Engineer: A methionine near the target's C-terminus lies among several side chains of the starting minibinder. The target is acetylglutamate kinase from Sphingomonadales.

Target sequence: MAIPVQPRTAPDADAIRSIALKTLNALPAEFRAHLGDVVLIVEEFVDEETLAALGIEHPLDLSGLYHGRPVGDKSSMESGALPDRIHLYRRAILEEWIETGIGLDELVAHVMIHEVGHHFGLSDADMHALEDMVGDA

Starting binder: SRRERRRRKLRKLISKLREIAEKHGLSPTIFRFIDFLEENADGDPIPALLAFVILYGPIYVKYPEEVEEAMREL

Structure prediction before any mutation:
Amino acid sequence: MAIPVQPRTAPDADAIRSIALKTLNALPAEFRAHLGDVVLIVEEFVDEETLAALGIEHPLDLSGLYHGRPVGDKSSMESGALPDRIHLYRRAILEEWIETGIGLDELVAHVMIHEVGHHFGLSDADMHALEDMVGDA
Amino acid sequence: SRRERRRRKLRKLISKLREIAEKHGLSPTIFRFIDFLEENADGDPIPALLAFVILYGPIYVKYPEEVEEAMREL
């Protein structure tokens, strides 16, 4: 059976960006400021240079990436450095959406939180444990 | 129940992070994050998860062994 409510076209970059903004805006502004000024970038696929640097075989295997300074170096951001960036890779996200059948809003939020978590030093195992404790609402 | 057990684990982890923050005299901002987590522990998981990962990093960078022990004891 296809998706019960089918859009006329596949979700576009703006749809994914809107969900990502909603996720960030779920935090009070005071807490978002601790993350710093973060720019959301929605692209079709990760670029080849980044793919090679991360040792990832296929662009469909990377749904998101946090690109910015390590947590210990955030003080230098106040000197006019470029803001941190969260990349969301639309084609990879849509493939995962179809494969898993979870809601797109939930998937995009999960991708974002996962990348932010890795940026702040959580391992995959840490992220799974945390999600298990929180996510049964 | 499973849900109740998971909530207990989450609250225990929040309490352990508060203990680390108190022990090391961390900033009032860290305590506001901890308060936010406590207030939202039973609500929408998305803001709770995001707040948690943001709070975890600054504490983990400084006290990785204490944070790892706290996670292990859950």
């Amino acid at each position: 059976m296809a998706i019960p409510v089918q859009p006329r076209t596949a979700p576009d970059a703006d749809a994914i960006r809107s969900i990502a903004l909603k996720t960030l805006n779920a935090l009070p502004a005071e807490f978002r400021a601790h993350l710093g000024d973060v720019v959301l970038i929605v692209e079709e696929f990760v670029d080849e240079e980044t793919l090679a640097a991360l040792g990832i075989e296929h662009p469909l295997d990377l749904s998101g990436l946090y690109h910015g300074r390590p947590v210990g170096d955030k003080s230098s951001m106040e000197s006019g450095a470029l803001p941190d960036r969260i990349h969301l890779y639309r084609r990879a996200i849509l493939e995962e959406w179809i494969e898993t059948g979870i809601g797109l809003d939930e998937l995009v939020a999960h991708v974002m939180i996962h990348e932010v978590g890795h940026h702040f030093g959580l391992s995959d195992a840490d992220m799974h444990a945390l999600e298990d404790m929180v996510g049964d609402a | 129940s499973r849900r109740e057990r998971r909530r207990r684990k989450l609250r225990k982890l929040i309490s352990k992070l508060r203990e680390i923050a108190e022990k090391h005299g961390l900033s009032p901002t860290i305590f506001r994050f901890i308060d936010f987590l406590e207030e939202n522990a039973d609500g929408d998981p998305i803001p709770a998860l995001l707040a948690f990962v943001i709070l975890y990093g600054p504490i983990y960078v400084k006290y990785p062994e204490e944070v790892e022990e706290a996670m292990r004891e859950l």

Analyst: That is target M133, which meets binder helix 1. Helix 2 covers target F31, and helix 3 lies along a largely hydrophobic surface including target I113 and L130. All structures and binding changes here are computed, not measured. Each variant is compared with the parent, the best design so far.

Engineer: Is complex formation favoured by the binder mutation L49W?

Analyst: It is predicted to be disfavoured. Binder L49, on helix 3, sits against target I113, L130, E131 and V134. The tryptophan variant has no reliable pose, perhaps because the fused rings fit poorly there.

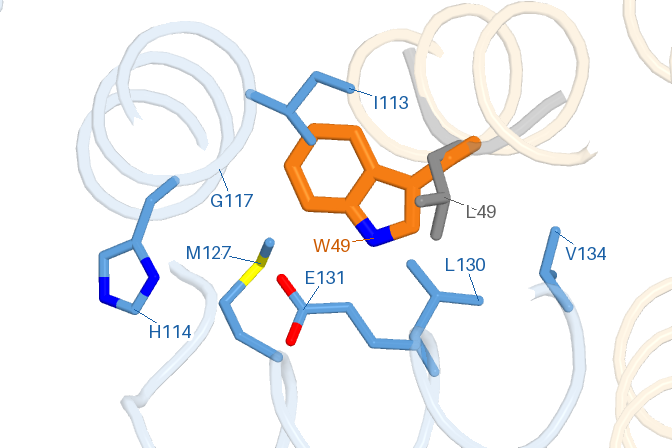
L49W overlaid on the parent's pose near target I113, L130 and V134, with the old side chain gray, the new one orange and target residues blue. These views use one predicted model apiece and draw its polar contacts as dashes; the description keeps to bonds found in a majority of the models.

Engineer: Following L50I, how does the binder compare with the parent?

Analyst: It is predicted to bind worse. Binder L50 nestles among target T23, L24, L27, I113 and V116, whereas the variant's placement is uncertain. Isoleucine is also hydrophobic but branches closer to the backbone, so shape probably matters.

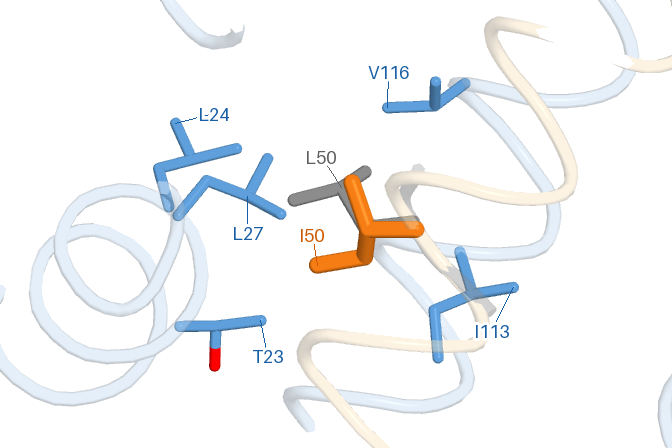
L50I beside target T23, L24, L27, I113 and V116.

Engineer: Does R7Y/F36L/P58I bring stronger binding?

Analyst: No, predicted binding about matches the parent's. Binder position 7 loses a glancing touch on target V134, position 36 leaves target L27, P28 and F31, and position 58 keeps target H34 but drops F120. New packing elsewhere, on target E30 and F31, may compensate.

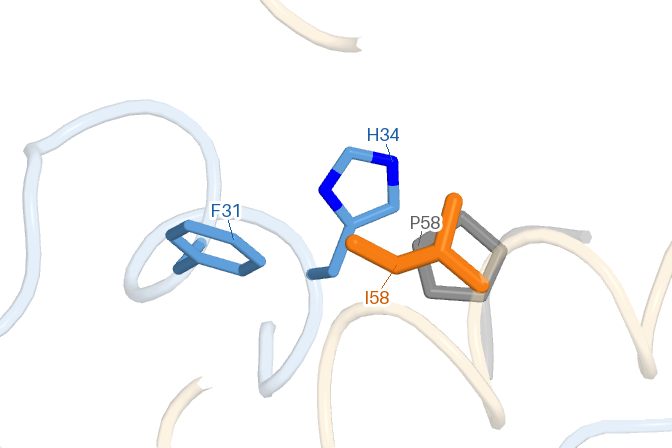
P58I near target F31 and H34, with the old binder overlaid on the new pose.

Engineer: Does K9L favour or disfavour the complex?

Analyst: It disfavours it, by prediction. Binder K9, on helix 1, rests against target M133. Leucine might seem a natural partner for methionine, but with no dependable pose for the variant, contacts cannot explain the loss.

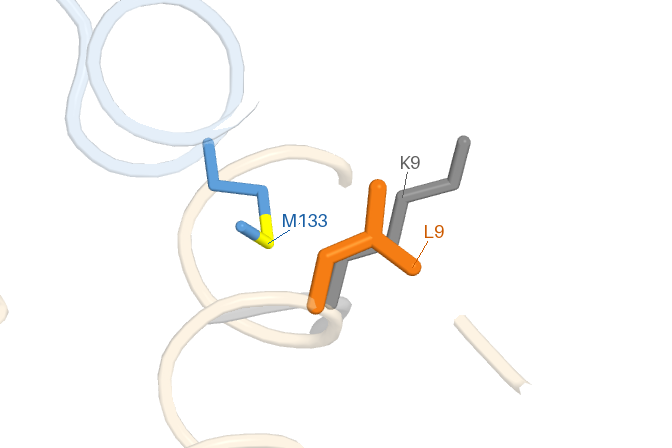
K9L beside target M133.

Engineer: How does R6N/F33M/A51G compare with the parent?

Analyst: It is predicted to bind far better and becomes the parent. Binder position 6 trades a salt bridge with target D136 for a hydrogen bond to the target's D132 backbone. Binder M33 keeps target F31 and H34 and adds E30, while binder G51 only grazes target L27 and F31. Binder I30 and L37 now reach target H34 and F31, respectively. Flexible methionine and tiny glycine may let helix 2 settle better, but no mutation can take individual credit.

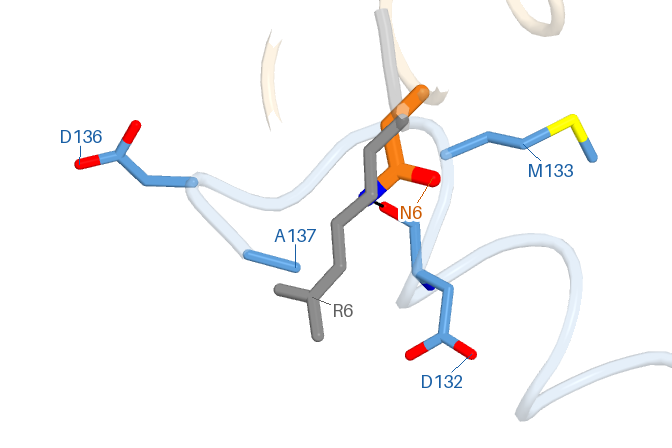
R6N near target D132, M133 and D136.

Engineer: Does Y60K strengthen binding?

Analyst: Yes, stronger binding is predicted, and the mutation is kept. Like tyrosine, this helix 3 lysine lies against target L122, but it adds a salt bridge with target D126. Its hydrocarbon stem and charged tip seem to suit these neighbouring nonpolar and acidic residues.

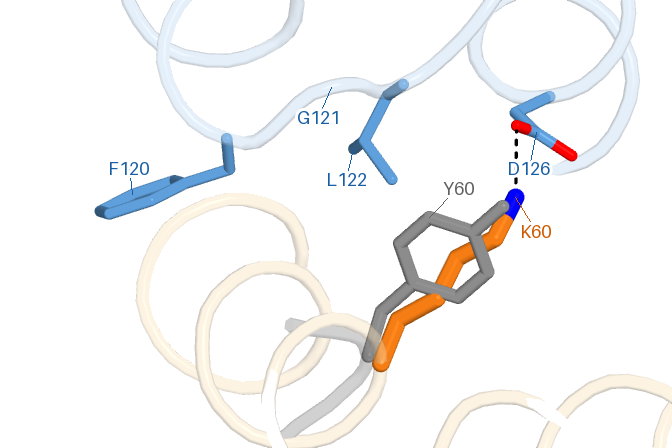
Y60K beside target L122 and D126.

Engineer: Is complex formation favoured by I54V?

Analyst: It is computed to be disfavoured. Both side chains touch target F31, H34 and L35, so the partners alone don't explain it. Valine, a carbon smaller, may fill the space less snugly.

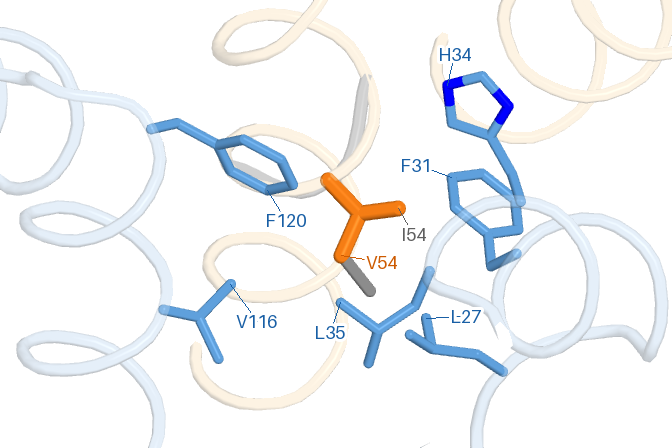
I54V among target F31, H34 and L35.

Engineer: Following A48Q, how does binding compare?

Analyst: It is predicted to be comparable, so alanine stays. Binder A48 skims target V134, and glutamine packs against it, apparently with little net benefit.

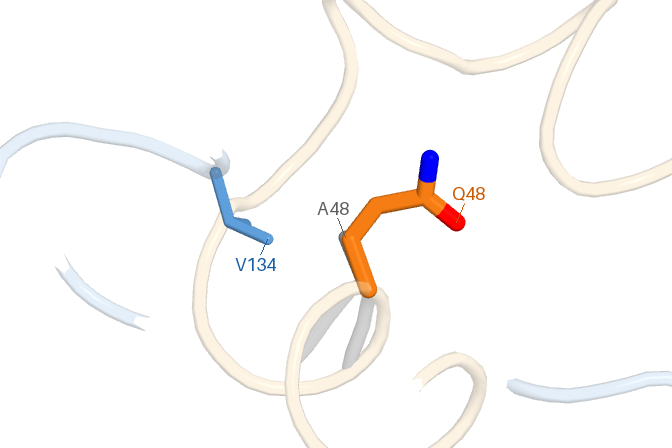
A48Q beside target V134.

Engineer: Does L49Y bind more strongly than the parent?

Analyst: No, modelled binding is about level, and leucine stays. Tyrosine retains target I113, L130 and E131, adds H110, M127 and V134, and hydrogen-bonds to the target's M127 backbone. Those gains may just offset the cost of housing a ring. Tryptophan is bulkier still, though its result comes from a different parent.

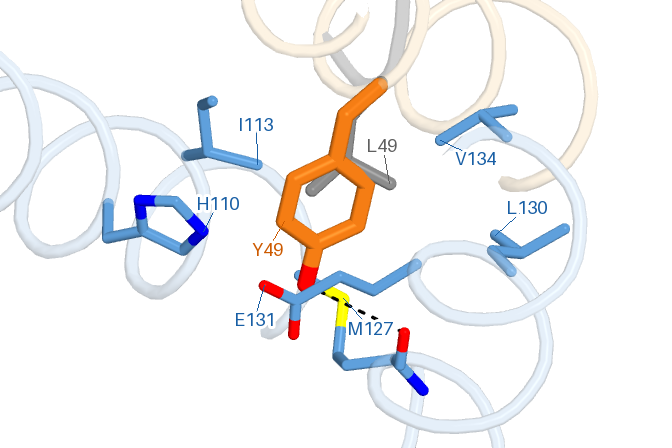
L49Y among target H110, I113, M127 and L130.

Engineer: Is the complex favoured or disfavoured by N6Y?

Analyst: Strongly disfavoured, in the prediction. Tyrosine lies on target M133 and V134 and lacks asparagine's hydrogen bond to target D132. Binder L10 loses its hold on those same hydrophobic residues, suggesting that the ring displaces helix 1.

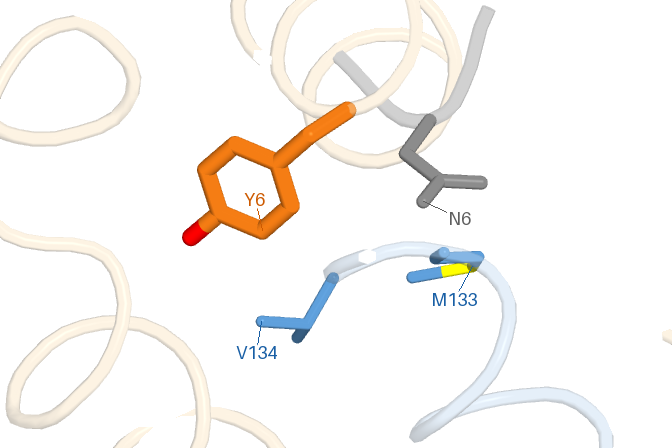
N6Y near target M133 and V134, with the old binder overlaid on the new pose.

Engineer: How does N6R compare with the parent?

Analyst: It is expected to bind comparably. The restored arginine touches target D132 without the backbone hydrogen bond. That bond therefore seems dispensable, and the earlier triple's gain probably owes more to F33M, A51G or both. Asparagine stays.

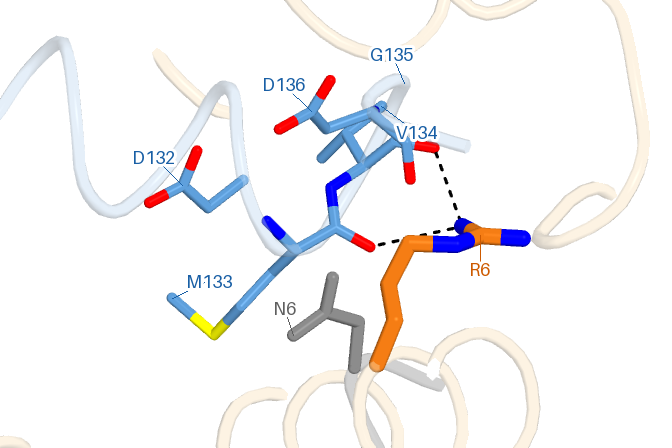
N6R near target D132, M133 and D136.

Engineer: Does V61A bring about stronger binding?

Analyst: Yes, predicted binding improves, making this the parent. Binder V61 presses on target V71 and F120, which alanine only brushes. Reduced contact doesn't explain a gain, but alanine suits helices better than beta-branched valine and may ease strain in helix 3.

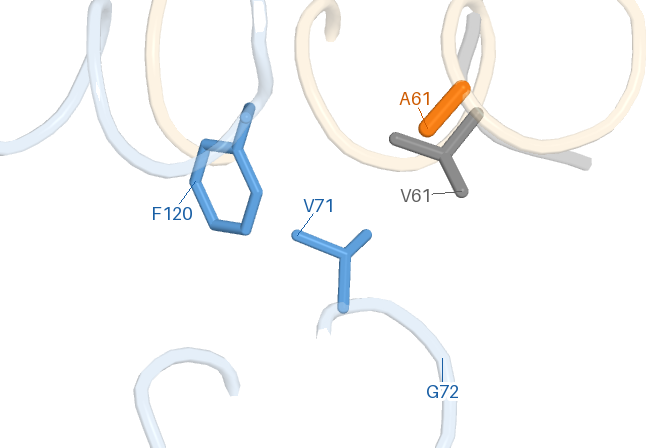
V61A beside target V71 and F120.

Engineer: Does A61Q favour complex formation?

Analyst: Formation is predicted to be essentially unaffected, so alanine remains. Glutamine restores packing on target V71 and F120 and hydrogen-bonds to the latter's backbone. A larger residue evidently fits, which suggests that valine's drawback is its branching.

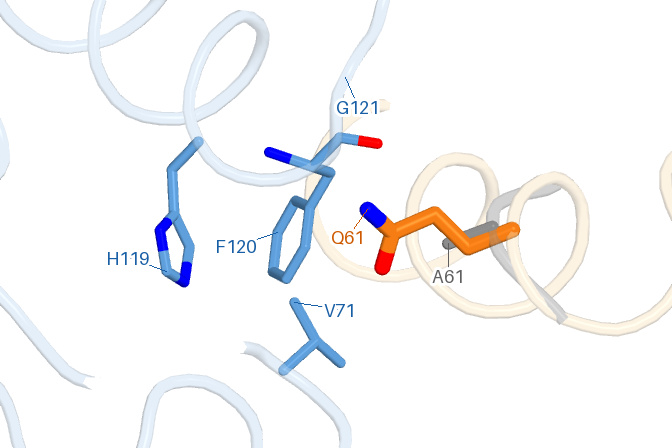
A61Q beside target V71 and F120.

Engineer: Following N6K, how does the binder fare?

Analyst: Its computed binding is similar to the parent's. Lysine leans on target D132 in place of the hydrogen bond. Like arginine, it is polar and flexible, which may suit this acidic stretch better than a rigid ring.

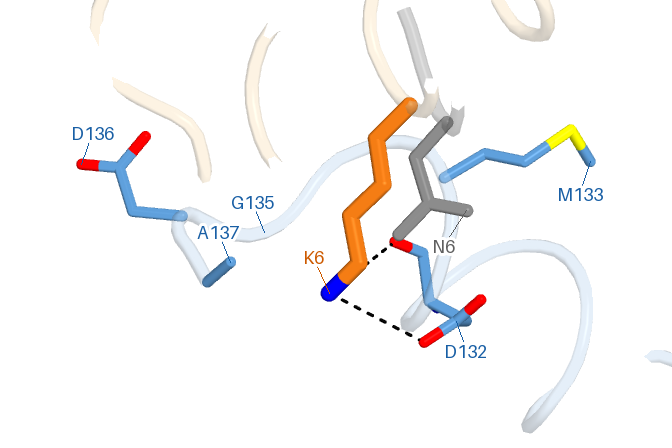
N6K near target D132, M133 and D136.

Engineer: Does P58L give stronger binding?

Analyst: No, it is predicted to roughly match the parent. Binder P58 touches target F120, and leucine also reaches target H34. Binder I54 loses that histidine, however, so the shifts along helix 3 may cancel out.

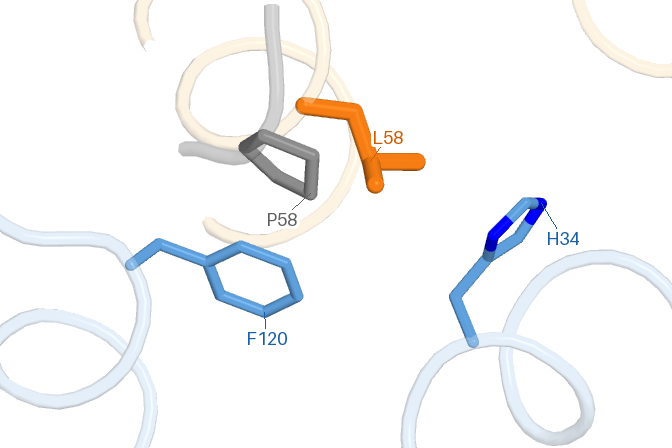
P58L beside target H34 and F120.

Engineer: Is complex formation favoured by F36I/L49Y/M71L?

Analyst: It is predicted to be heavily disfavoured. Binder I36 keeps target P28 and F31 and adds E30, binder Y49 again bonds to the target's M127 backbone, and binder position 71 loses its faint contact with target A129 and M133. Binder L50 also slips off target L24. L49Y alone is neutral on an earlier parent, so suspicion falls on the other mutations or the combination, with no single cause isolated.

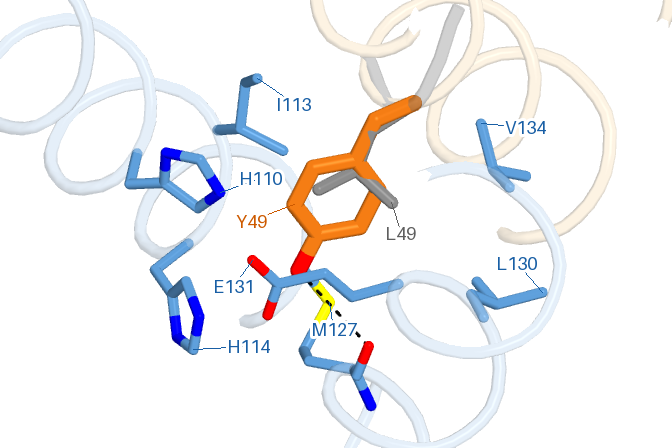
L49Y within the triple variant, near target H110, I113, M127 and L130.

Engineer: How does L49D compare with the parent?

Analyst: It is predicted to bind far worse. Aspartate gives up leucine's packing on target I113, L130 and E131 and touches only V134. A short, negative side chain is probably costly beside hydrophobic residues and a glutamate.

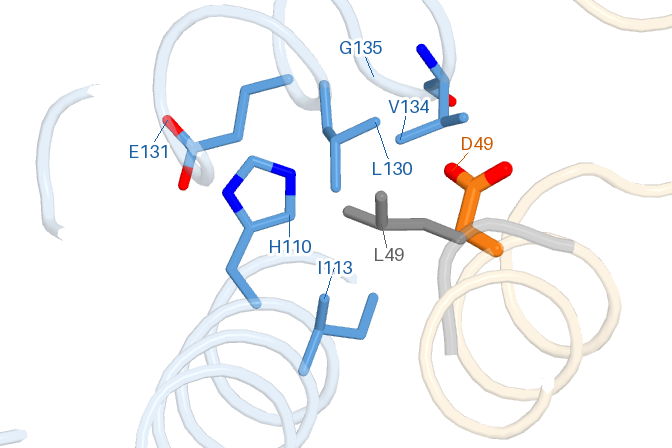
L49D near target I113, L130, E131 and V134.

Engineer: Which design ranks highest overall?

Analyst: The one carrying R6N/F33M/A51G/Y60K/V61A. It has a confidently modelled interface and is predicted to bind far better than the start.

Final binder: SRRERNRRKLRKLISKLREIAEKHGLSPTIFRMIDFLEENADGDPIPALLGFVILYGPIKAKYPEEVEEAMREL

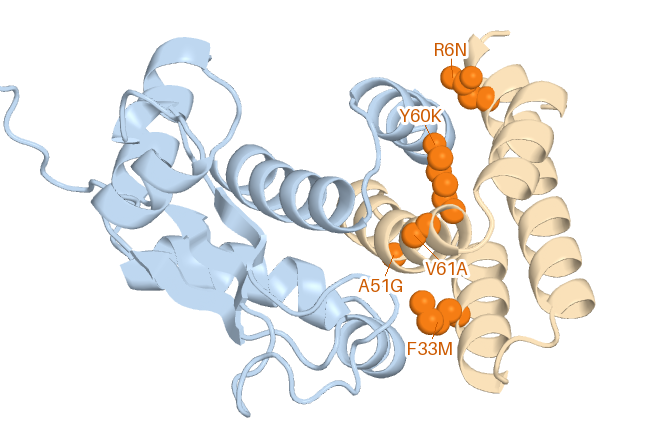
The final complex, with the target pale blue, the binder pale orange and side chains that differ from the start as orange spheres.

Engineer: What does this target want from a binder?

Analyst: The predictions favour well-fitted hydrophobic side chains on helix 3: leucine or tyrosine at 49 against target I113 and L130, leucine at 50 against target L24 and L27, and isoleucine at 54 against target F31, H34 and L35. Further along, they favour lysine at 60 for target D126, and alanine or glutamine at 61.

On helix 2, binder M33 and F36 cover target F31, though M33 and binder G51 are supported only as part of a group. On helix 1, binder K9 and L10 meet target M133, while position 6 accepts asparagine, arginine or lysine.

The predictions argue against tyrosine at binder position 6, leucine at 9, aspartate or tryptophan at 49, isoleucine at 50, valine at 54 or 61, and the F36I/L49Y/M71L combination. They appear to reward matching shape and charge more than extra contact.